# Tuning a minibinder against a mycobacterial DUF3060 protein

The target is a DUF3060 domain-containing protein from Mycobacterium, possibly just one domain of it. The site runs across strands carrying target residues I35, N53, T69, M71 and Y89, and onto neighboring Y91 and L111.

Target sequence: MHWRAVAGSLATCVIAIAATPAAPAHAKNGDTHVIGQNTTQVVDCNDATLIVNGTGNYINALGNCWAVTVMGSGNTIIADSVTHDITVYGYDQTVFFHNGAPILWDRGRELGMVNRLQQVPA

Starting binder: GDDDDDDDDDDFIKKAKKIINRSFQKILKKFLKENSDDDDDDDIDKKIKLMLKIYKEPWERIFN

A model of the two together, with the target as the first chain:
């Protein structure tokens, strides 16, 4: 069934999406490193640090992160909970978190760049 | 030895370094563009030194 043209509205609709991402996360020293370009990932921080490098990545960080550190541009991180700090380097970065009271350290702003670090409702 | 086992991790590390370096170059270009209408080279030099000082640790964590 390769033409969907018409379709298809029926049906079995589904959830599409895709979900699943391309580049895998790598854990180093218990921490999770995401290094990528335009990737989408779901990771479990497991009480350690999530470290993100790259451009245009979208990461949903589950569980509790001890810390979140993001370097690059255009990355978006949505974290369930962050305990100690969120530190961002670069520009056009977005880090939202639902729970916790971490120190928010926007080092891009020290250089005149714009980032968004903000607690949001779950 | 001299045994070069071809390890997928080595190729991944090379790609990771390229991505990180490219990301850093974008940050540097953005910073220079936002400060480029200033003819005072001393002020720009101070800002570049501050950027390098601030970004030194996260950069080193990736490569060490």
């Amino acid at each position: 069934m390769h033409w969907r043209a018409v379709a298809g509205s029926l049906a079995t609709c589904v959830i599409a999406i895709a979900a699943t991402p391309a580049a895998p996360a790598h854990a180093k020293n218990g921490d999770t490193h995401v290094i990528g370009q335009n990737t989408t990932q779901v990771v479990d921080c497991n009480d350690a640090t999530l470290i993100v490098n790259g451009t245009g990545n979208y990461i949903n960080a589950l569980g509790n992160c001890w810390a979140v550190t993001v370097m690059g541009s255009g990355n978006t991180i949505i974290a369930d909970s962050v305990t100690h700090d969120i530190t961002v380097y670069g520009y056009d970065q977005t880090v939202f978190f639902h729970n916790g009271a971490p120190i928010l350290w926007d080092r891009g702003r020290e250089l005149g760049m714009v980032n968004r670090l903000q607690q949001v409702p779950a | 030895g001299d045994d070069d086992d071809d390890d997928d991790d080595d190729d991944f590390i090379k790609k990771a370094k390229k991505i990180i370096n490219r990301s850093f170059q974008k940050i540097l270009k953005k910073f220079l563009k936002e400060n480029s209408d200033d003819d005072d080279d001393d002020d720009i030099d101070k800002k570049i030194k501050l950027m390098l000082k601030i970004y030194k640790e996260p950069w080193e964590r990736i490569f060490n």

Both the complexes and the binding outcomes here are computed, not measured. The binder has two helices and starts without a reliable docking position. A script picks the substitutions, applying each set to the incumbent, the best design so far.

## K26Y/L50M

Up, down or flat: where does K26Y/L50M send predicted binding?

Result: Down. Neither the start nor this variant, altered in both helices, docks convincingly, so contacts cannot explain the drop.

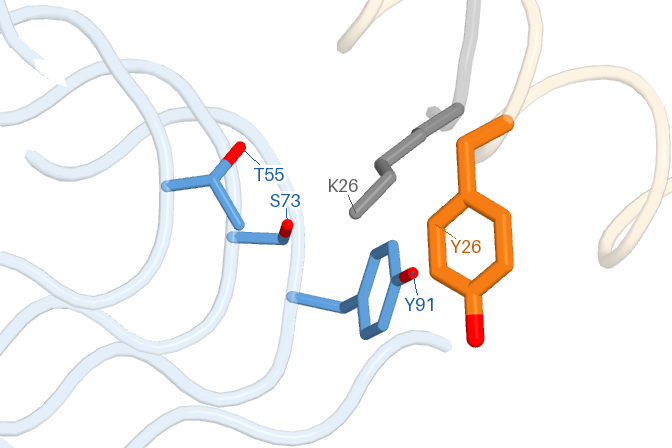
K26Y near target T55, S73 and Y91, with the old side chain gray, the new one orange and target residues blue. These views use one predicted model apiece and draw its polar contacts as dashes; the discussion ignores those that don't recur across predictions.

## I19N/F24Y/W59M

Does I19N/F24Y/W59M help or hurt predicted binding?

Result: It hurts. Helix 1 becomes more polar and helix 2 loses a large ring, but with docking still uncertain, the cause is unclear.

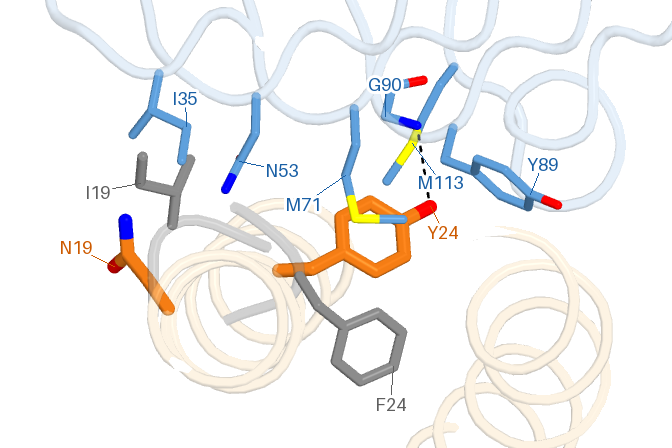
I19N/F24Y near target I35, N53, M71 and Y89.

## S23Q/M51W

Going by predicted binding, would I regret ordering S23Q/M51W?

Result: Probably; it gets worse. Both side chains grow, again without a trustworthy interface to interpret. The start remains the incumbent.

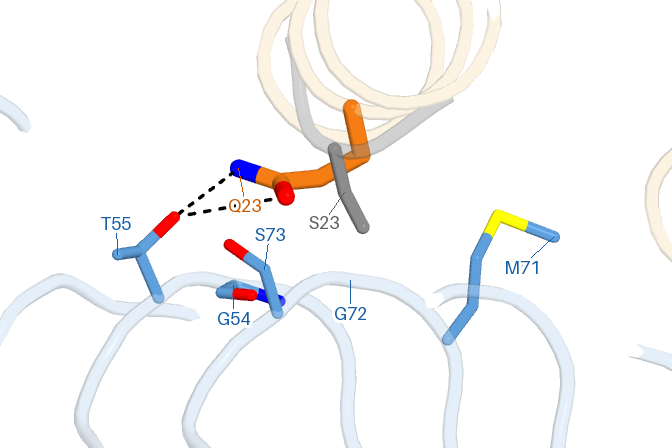
S23Q near target G54, T55, M71 and G72.

## N35Y/Y55F/P58A

With N35Y/Y55F/P58A as the only difference, does predicted binding stay the same?

Result: No, it increases, and this variant becomes the incumbent. A credible complex appears, with binder A58 against target Y89; binder Y35 and F55 have no consistent partners. Removing proline may steady helix 2, though its effect is not isolated.

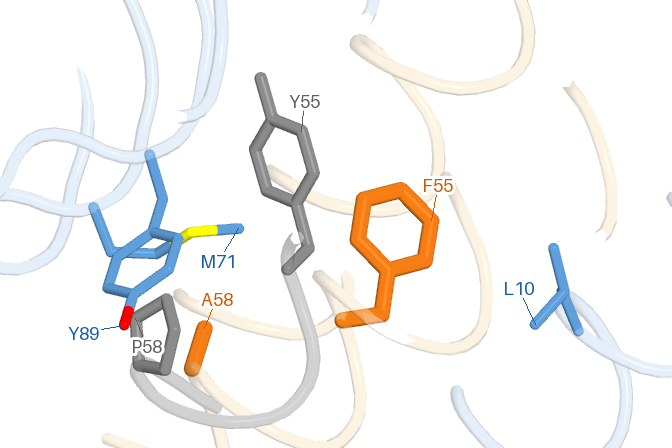
Y55F/P58A near target L10, M71 and Y89.

## S23W/R61N

Does S23W/R61N impair modeled binding?

Result: Yes, severely, and docking becomes uncertain again. In the incumbent, binder S23 touches target M71, while binder R61 lies against target T69 and Y89, hydrogen-bonds to T69 and forms a salt bridge with D85. Neutral asparagine cannot keep that bridge, and tryptophan may crowd the space serine occupies.

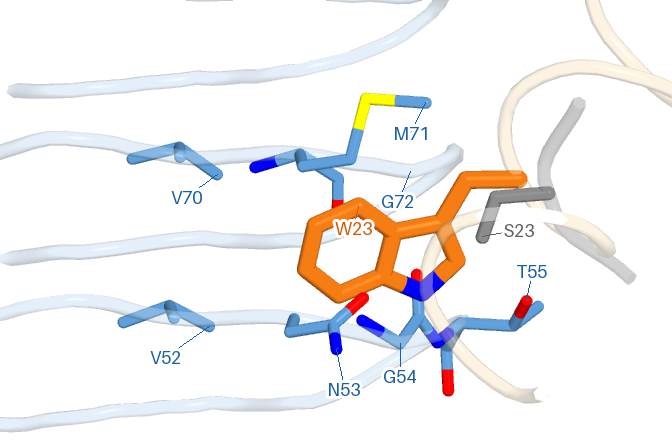
S23W overlaid on the incumbent's pose, near target N53, G54, T55 and M71.

## F12E/I20F

Is predicted binding up, down or flat with F12E/I20F?

Result: Up, making a new incumbent. Binder F20 keeps isoleucine's contact with target M71, whose flexible side chain suits an aromatic ring. Yet binder position 12 gives up target H26, H33 and I35, and as the binder shifts, its D9 loses a hydrogen bond to target H26. The contacts do not readily explain the gain.

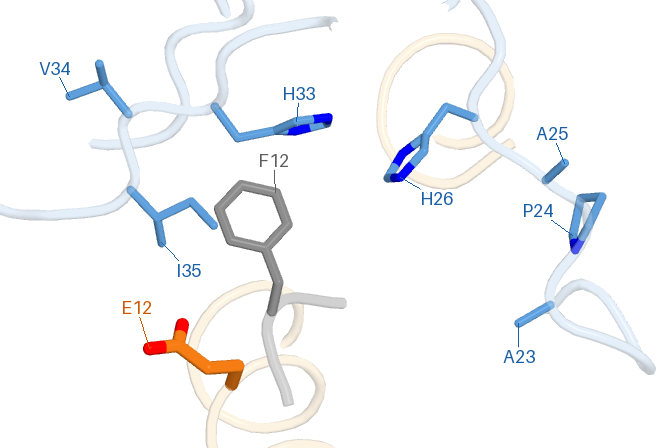
F12E near target H26, H33 and I35.

## N21E/F55M/F63D

In the model, does N21E/F55M/F63D hurt or help binding?

Result: It hurts badly, leaving no dependable docking. Binder N21 has no regular partner in the incumbent, but F55 now meets target M71 and F63 grazes target N53. Losing both rings while adding negative charge may undermine helix 2's greasy face.

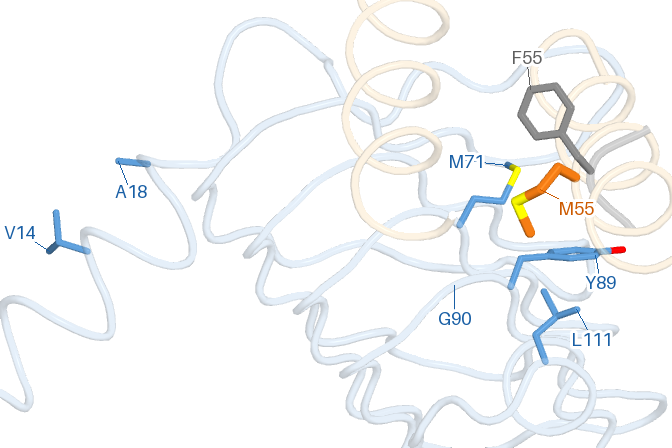
F55M near target M71, Y89, G90 and L111.

## F24Q/L52Q/F55Y

Would I regret ordering F24Q/L52Q/F55Y?

Result: Not really; predicted binding is about unchanged, so the incumbent stays. In a shifted pose, binder Y55 keeps target M71, adds Y89 and L111, and hydrogen-bonds to the G90 backbone. Binder position 24 still skims target M71, and 52 stays unengaged. Extra contacts need not add up to a gain.

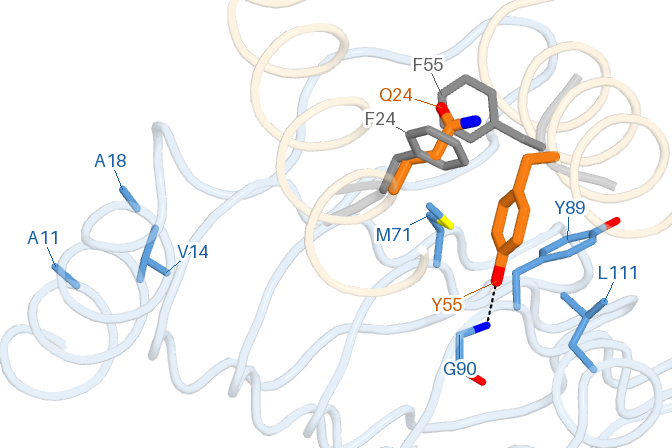
F55Y/F24Q near target M71, Y89, G90 and L111.

## I19S/M51L

If only I19S/M51L changes, does modeled binding hold steady?

Result: No, it rises, and both substitutions carry forward. Binder I19 rests against target I35, G36 and N53; serine instead hydrogen-bonds to both the backbone and side chain of N53. Binder L51 preserves methionine's contact with target L111. A small hydroxyl matched to a polar patch is a plausible explanation, though leucine may contribute.

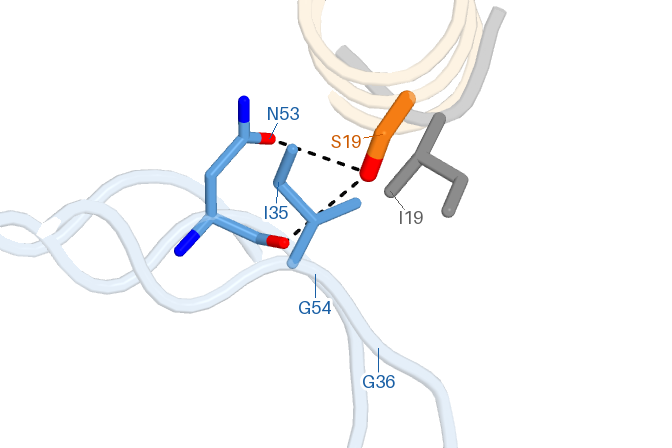
I19S near target I35, G36, N53 and G54.

## K47Q/E57M/I62V

Is K47Q/E57M/I62V expected to impair binding?

Result: Yes, greatly. Binder M57 loses glutamate's salt bridge with target R107 and hydrogen bond to Y89. The shorter binder V62 keeps target I51 but loses T69 and M71, while binder Q47 only brushes target E110 and L111. The shifted pose gains hydrogen bonds to target N53 and T69, which apparently cannot offset the losses.

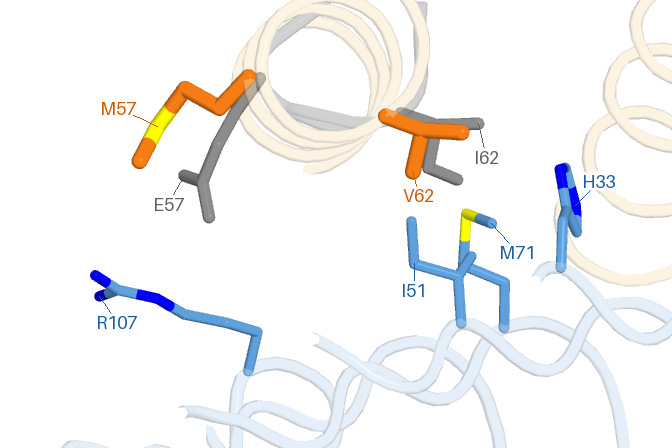
I62V/E57M near target H33, I51, M71 and R107.

## K15A/K26D/K47R

Up, down or flat: what is the prediction for K15A/K26D/K47R?

Result: Flat, so the incumbent stands. With the binder repositioned, D26 trades lysine's hydrogen bond to target T55 for bonds to S73 and Y91. Binder R47 bonds to the target L111 backbone, while binder A15 nearly loses target I35. These changes may cancel.

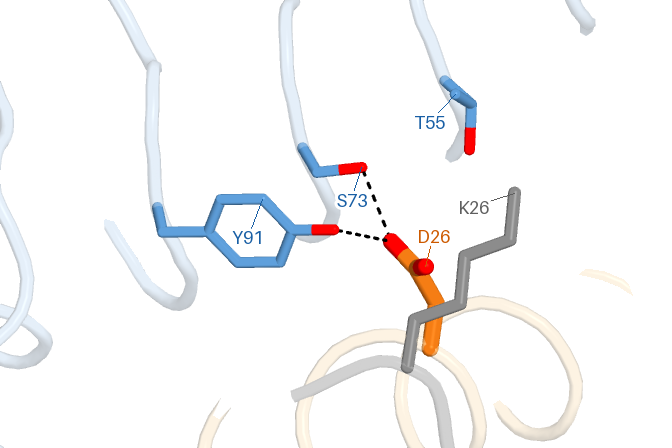
K26D near target T55, S73 and Y91.

## E12W/I54Y/A58V

Should E12W/I54Y/A58V help or hurt binding in the model?

Result: Neither, and it is set aside. Binder W12 meets target H33 and I35, binder Y54 exchanges target L111 for a hydrogen bond to E110, and binder V58 adds target M71. Meanwhile, binder L50 and I62 lose contacts, so added bulk seems to redistribute the packing.

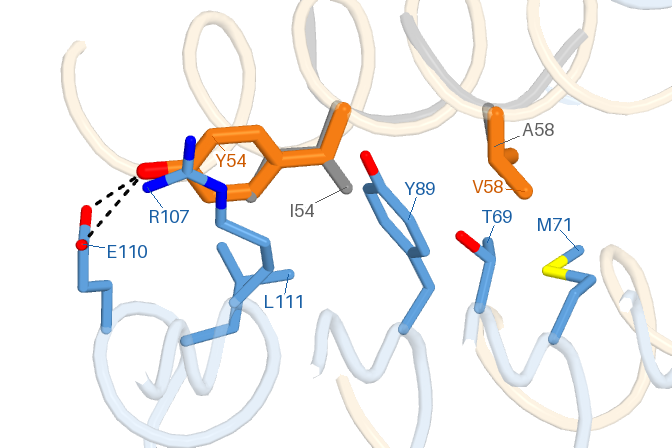
I54Y/A58V near target M71, Y89, R107 and E110.

## F31W/R61Y

Is F31W/R61Y an order I'd regret?

Result: Probably; predicted binding worsens. Binder W31 reaches target Y91 and M113 and bonds to the L111 backbone. But binder Y61 keeps only target T69, surrendering arginine's D85 salt bridge and contacts with T87 and Y89. In the shifted pose, binder E57 also leaves target Y89. Both variants lacking R61 decline, suggesting its charge and reach matter, though neither isolates it.

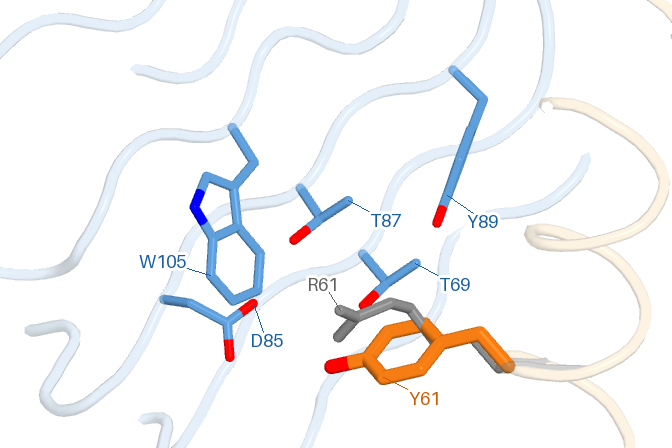
R61Y near target T69, D85, T87 and Y89.

## I13L/S23Q/F24A

Does I13L/S23Q/F24A leave predicted binding where it is?

Result: No, it increases, giving a new incumbent. Binder S23 contacts just target M71; after a shift, Q23 also covers G54 and G72 and hydrogen-bonds to T55. Glycines leave room for its longer side chain. Binder L13 stays unengaged, and A24 still grazes target M71. S23Q fared worse alongside M51W in the poorly docked start, so any benefit likely depends on context.

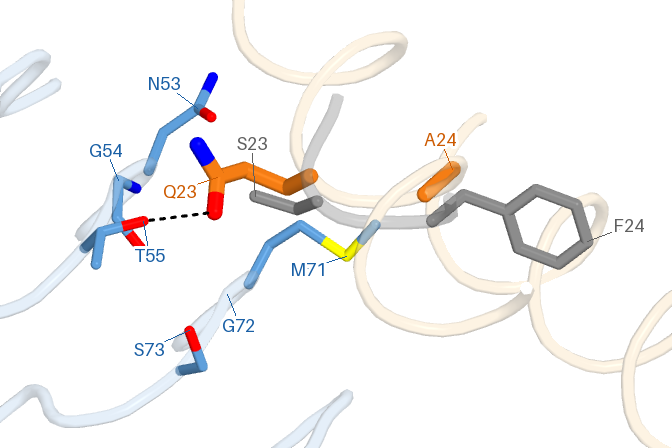
S23Q/F24A near target G54, T55, M71 and G72.

## G1N/R22Q

Does G1N/R22Q impair computed binding?

Result: No, it is essentially intact, and the incumbent remains. The binder's first residue has no lasting target contact either way, and Q22 loses only arginine's glancing touch on target Q37. Both positions appear peripheral.

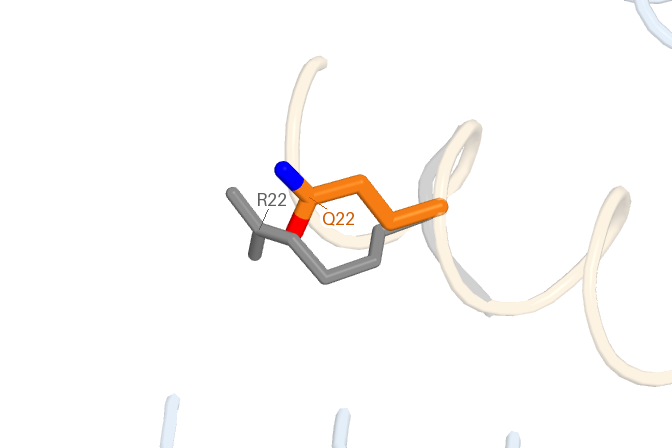
R22Q, with no target residue close enough to be drawn.

## K15R/K30M/D37K

Does K15R/K30M/D37K move predicted binding up, down or not at all?

Result: Up, and it takes over as incumbent. Binder R15 meets target I35 more fully than lysine does, and binder M30 keeps target Y91, offering that ring an uncharged neighbor. K37, in the binder's loop, has no steady partner. The pose adjusts: binder Y35 gains target Y91 and G112, and binder F31 gains target L111 as binder L50 loses it. Closer packing around these loops may explain the improvement.

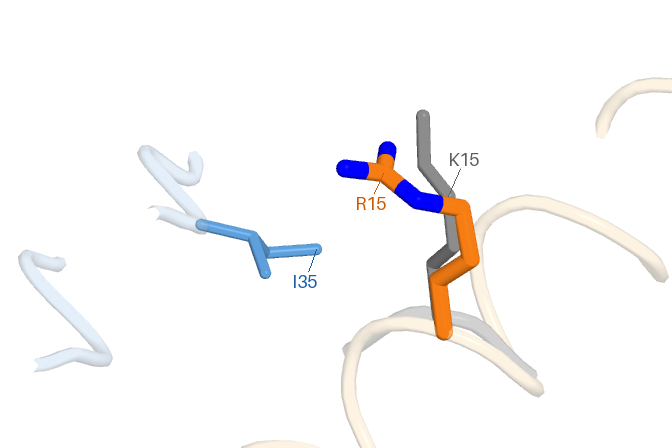
K15R beside target I35.

## Q23H/F31Q/K47E

Help or hurt: what does Q23H/F31Q/K47E do to modeled binding?

Result: It hurts substantially. Binder H23 keeps the hydrogen bond to target T55 and adds one to the G54 backbone, but loses M71. Binder Q31 replaces packing against target L111 with a backbone hydrogen bond, and binder E47 disengages from that leucine. As the pose moves, binder I27 loses target M71, G72 and G90. Polar bonds seem a poor substitute for this nonpolar contact.

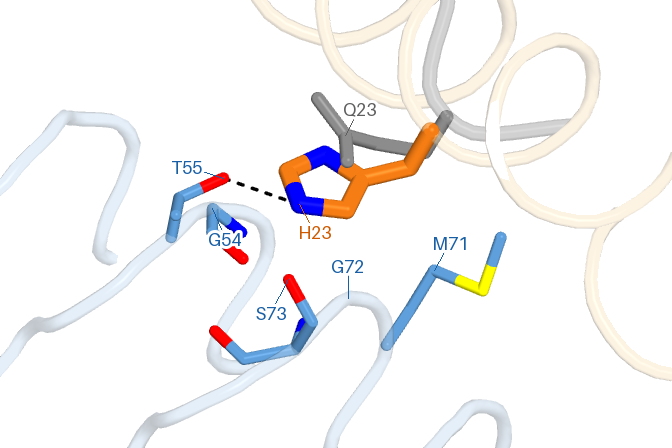
Q23H near target G54, T55, M71 and G72.

## A24G/Q25M/I62K

On predicted binding, would I regret ordering A24G/Q25M/I62K?

Result: Probably; it gets far worse, with no reliable docking. In the incumbent, binder A24 skims target M71, binder Q25 is unengaged, and binder I62 nestles against target I51 and T69. Lysine puts a charge at that largely nonpolar spot, and glycine may loosen helix 1; either could be responsible.

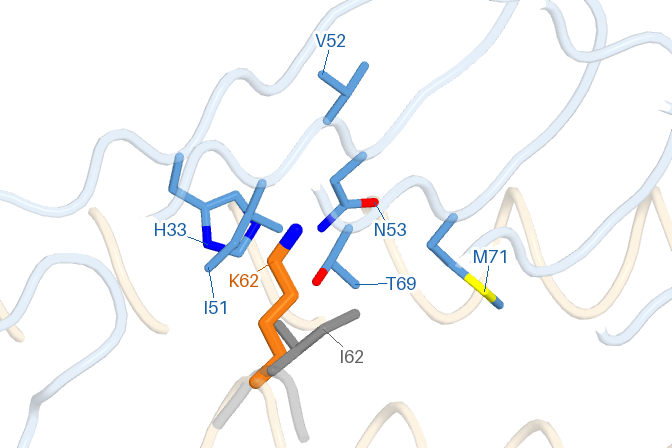
A24G/Q25M/I62K's position 62 substitution overlaid on the incumbent's pose, near target H33, I51, T69 and M71.

## The final design

The best design overall is the K15R/K30M/D37K variant, which also inherits N35Y/Y55F/P58A, F12E/I20F, I19S/M51L and I13L/S23Q/F24A. Its interface is confidently modeled, and its predicted binding far exceeds the start's.

Final binder: GDDDDDDDDDDELKRAKKSFNRQAQKILKMFLKEYSKDDDDDDIDKKIKLLLKIFKEAWERIFN

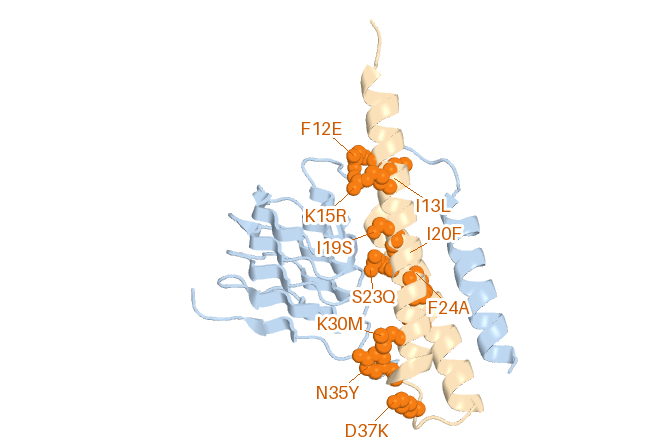
The final complex, with the target pale blue, the binder pale orange and side chains that differ from the start as orange spheres.

## What this target wants

The predictions favor a hydrophobic center. Binder F20, I27 and F55 gather around target M71; binder M30, F31, Y35 and L51 cover the patch formed by target Y91, L111 and M113; and binder I54 and A58 meet target Y89. Binder I62 supplies a full-length branched side chain against target I51 and T69.

Around that center, they favor matched polar groups: a small hydroxyl at binder 19 for target N53, glutamine at binder 23 for target T55, and salt bridges from binder E57 to target R107 and binder R61 to target D85.

They argue against removing either bridge, shortening or charging binder 62, or putting a small polar group in place of the ring at binder 31 or 63. Since substitutions always come in groups, these preferences are inferences, and extra bulk or hydrogen bonds alone do not guarantee better predicted binding.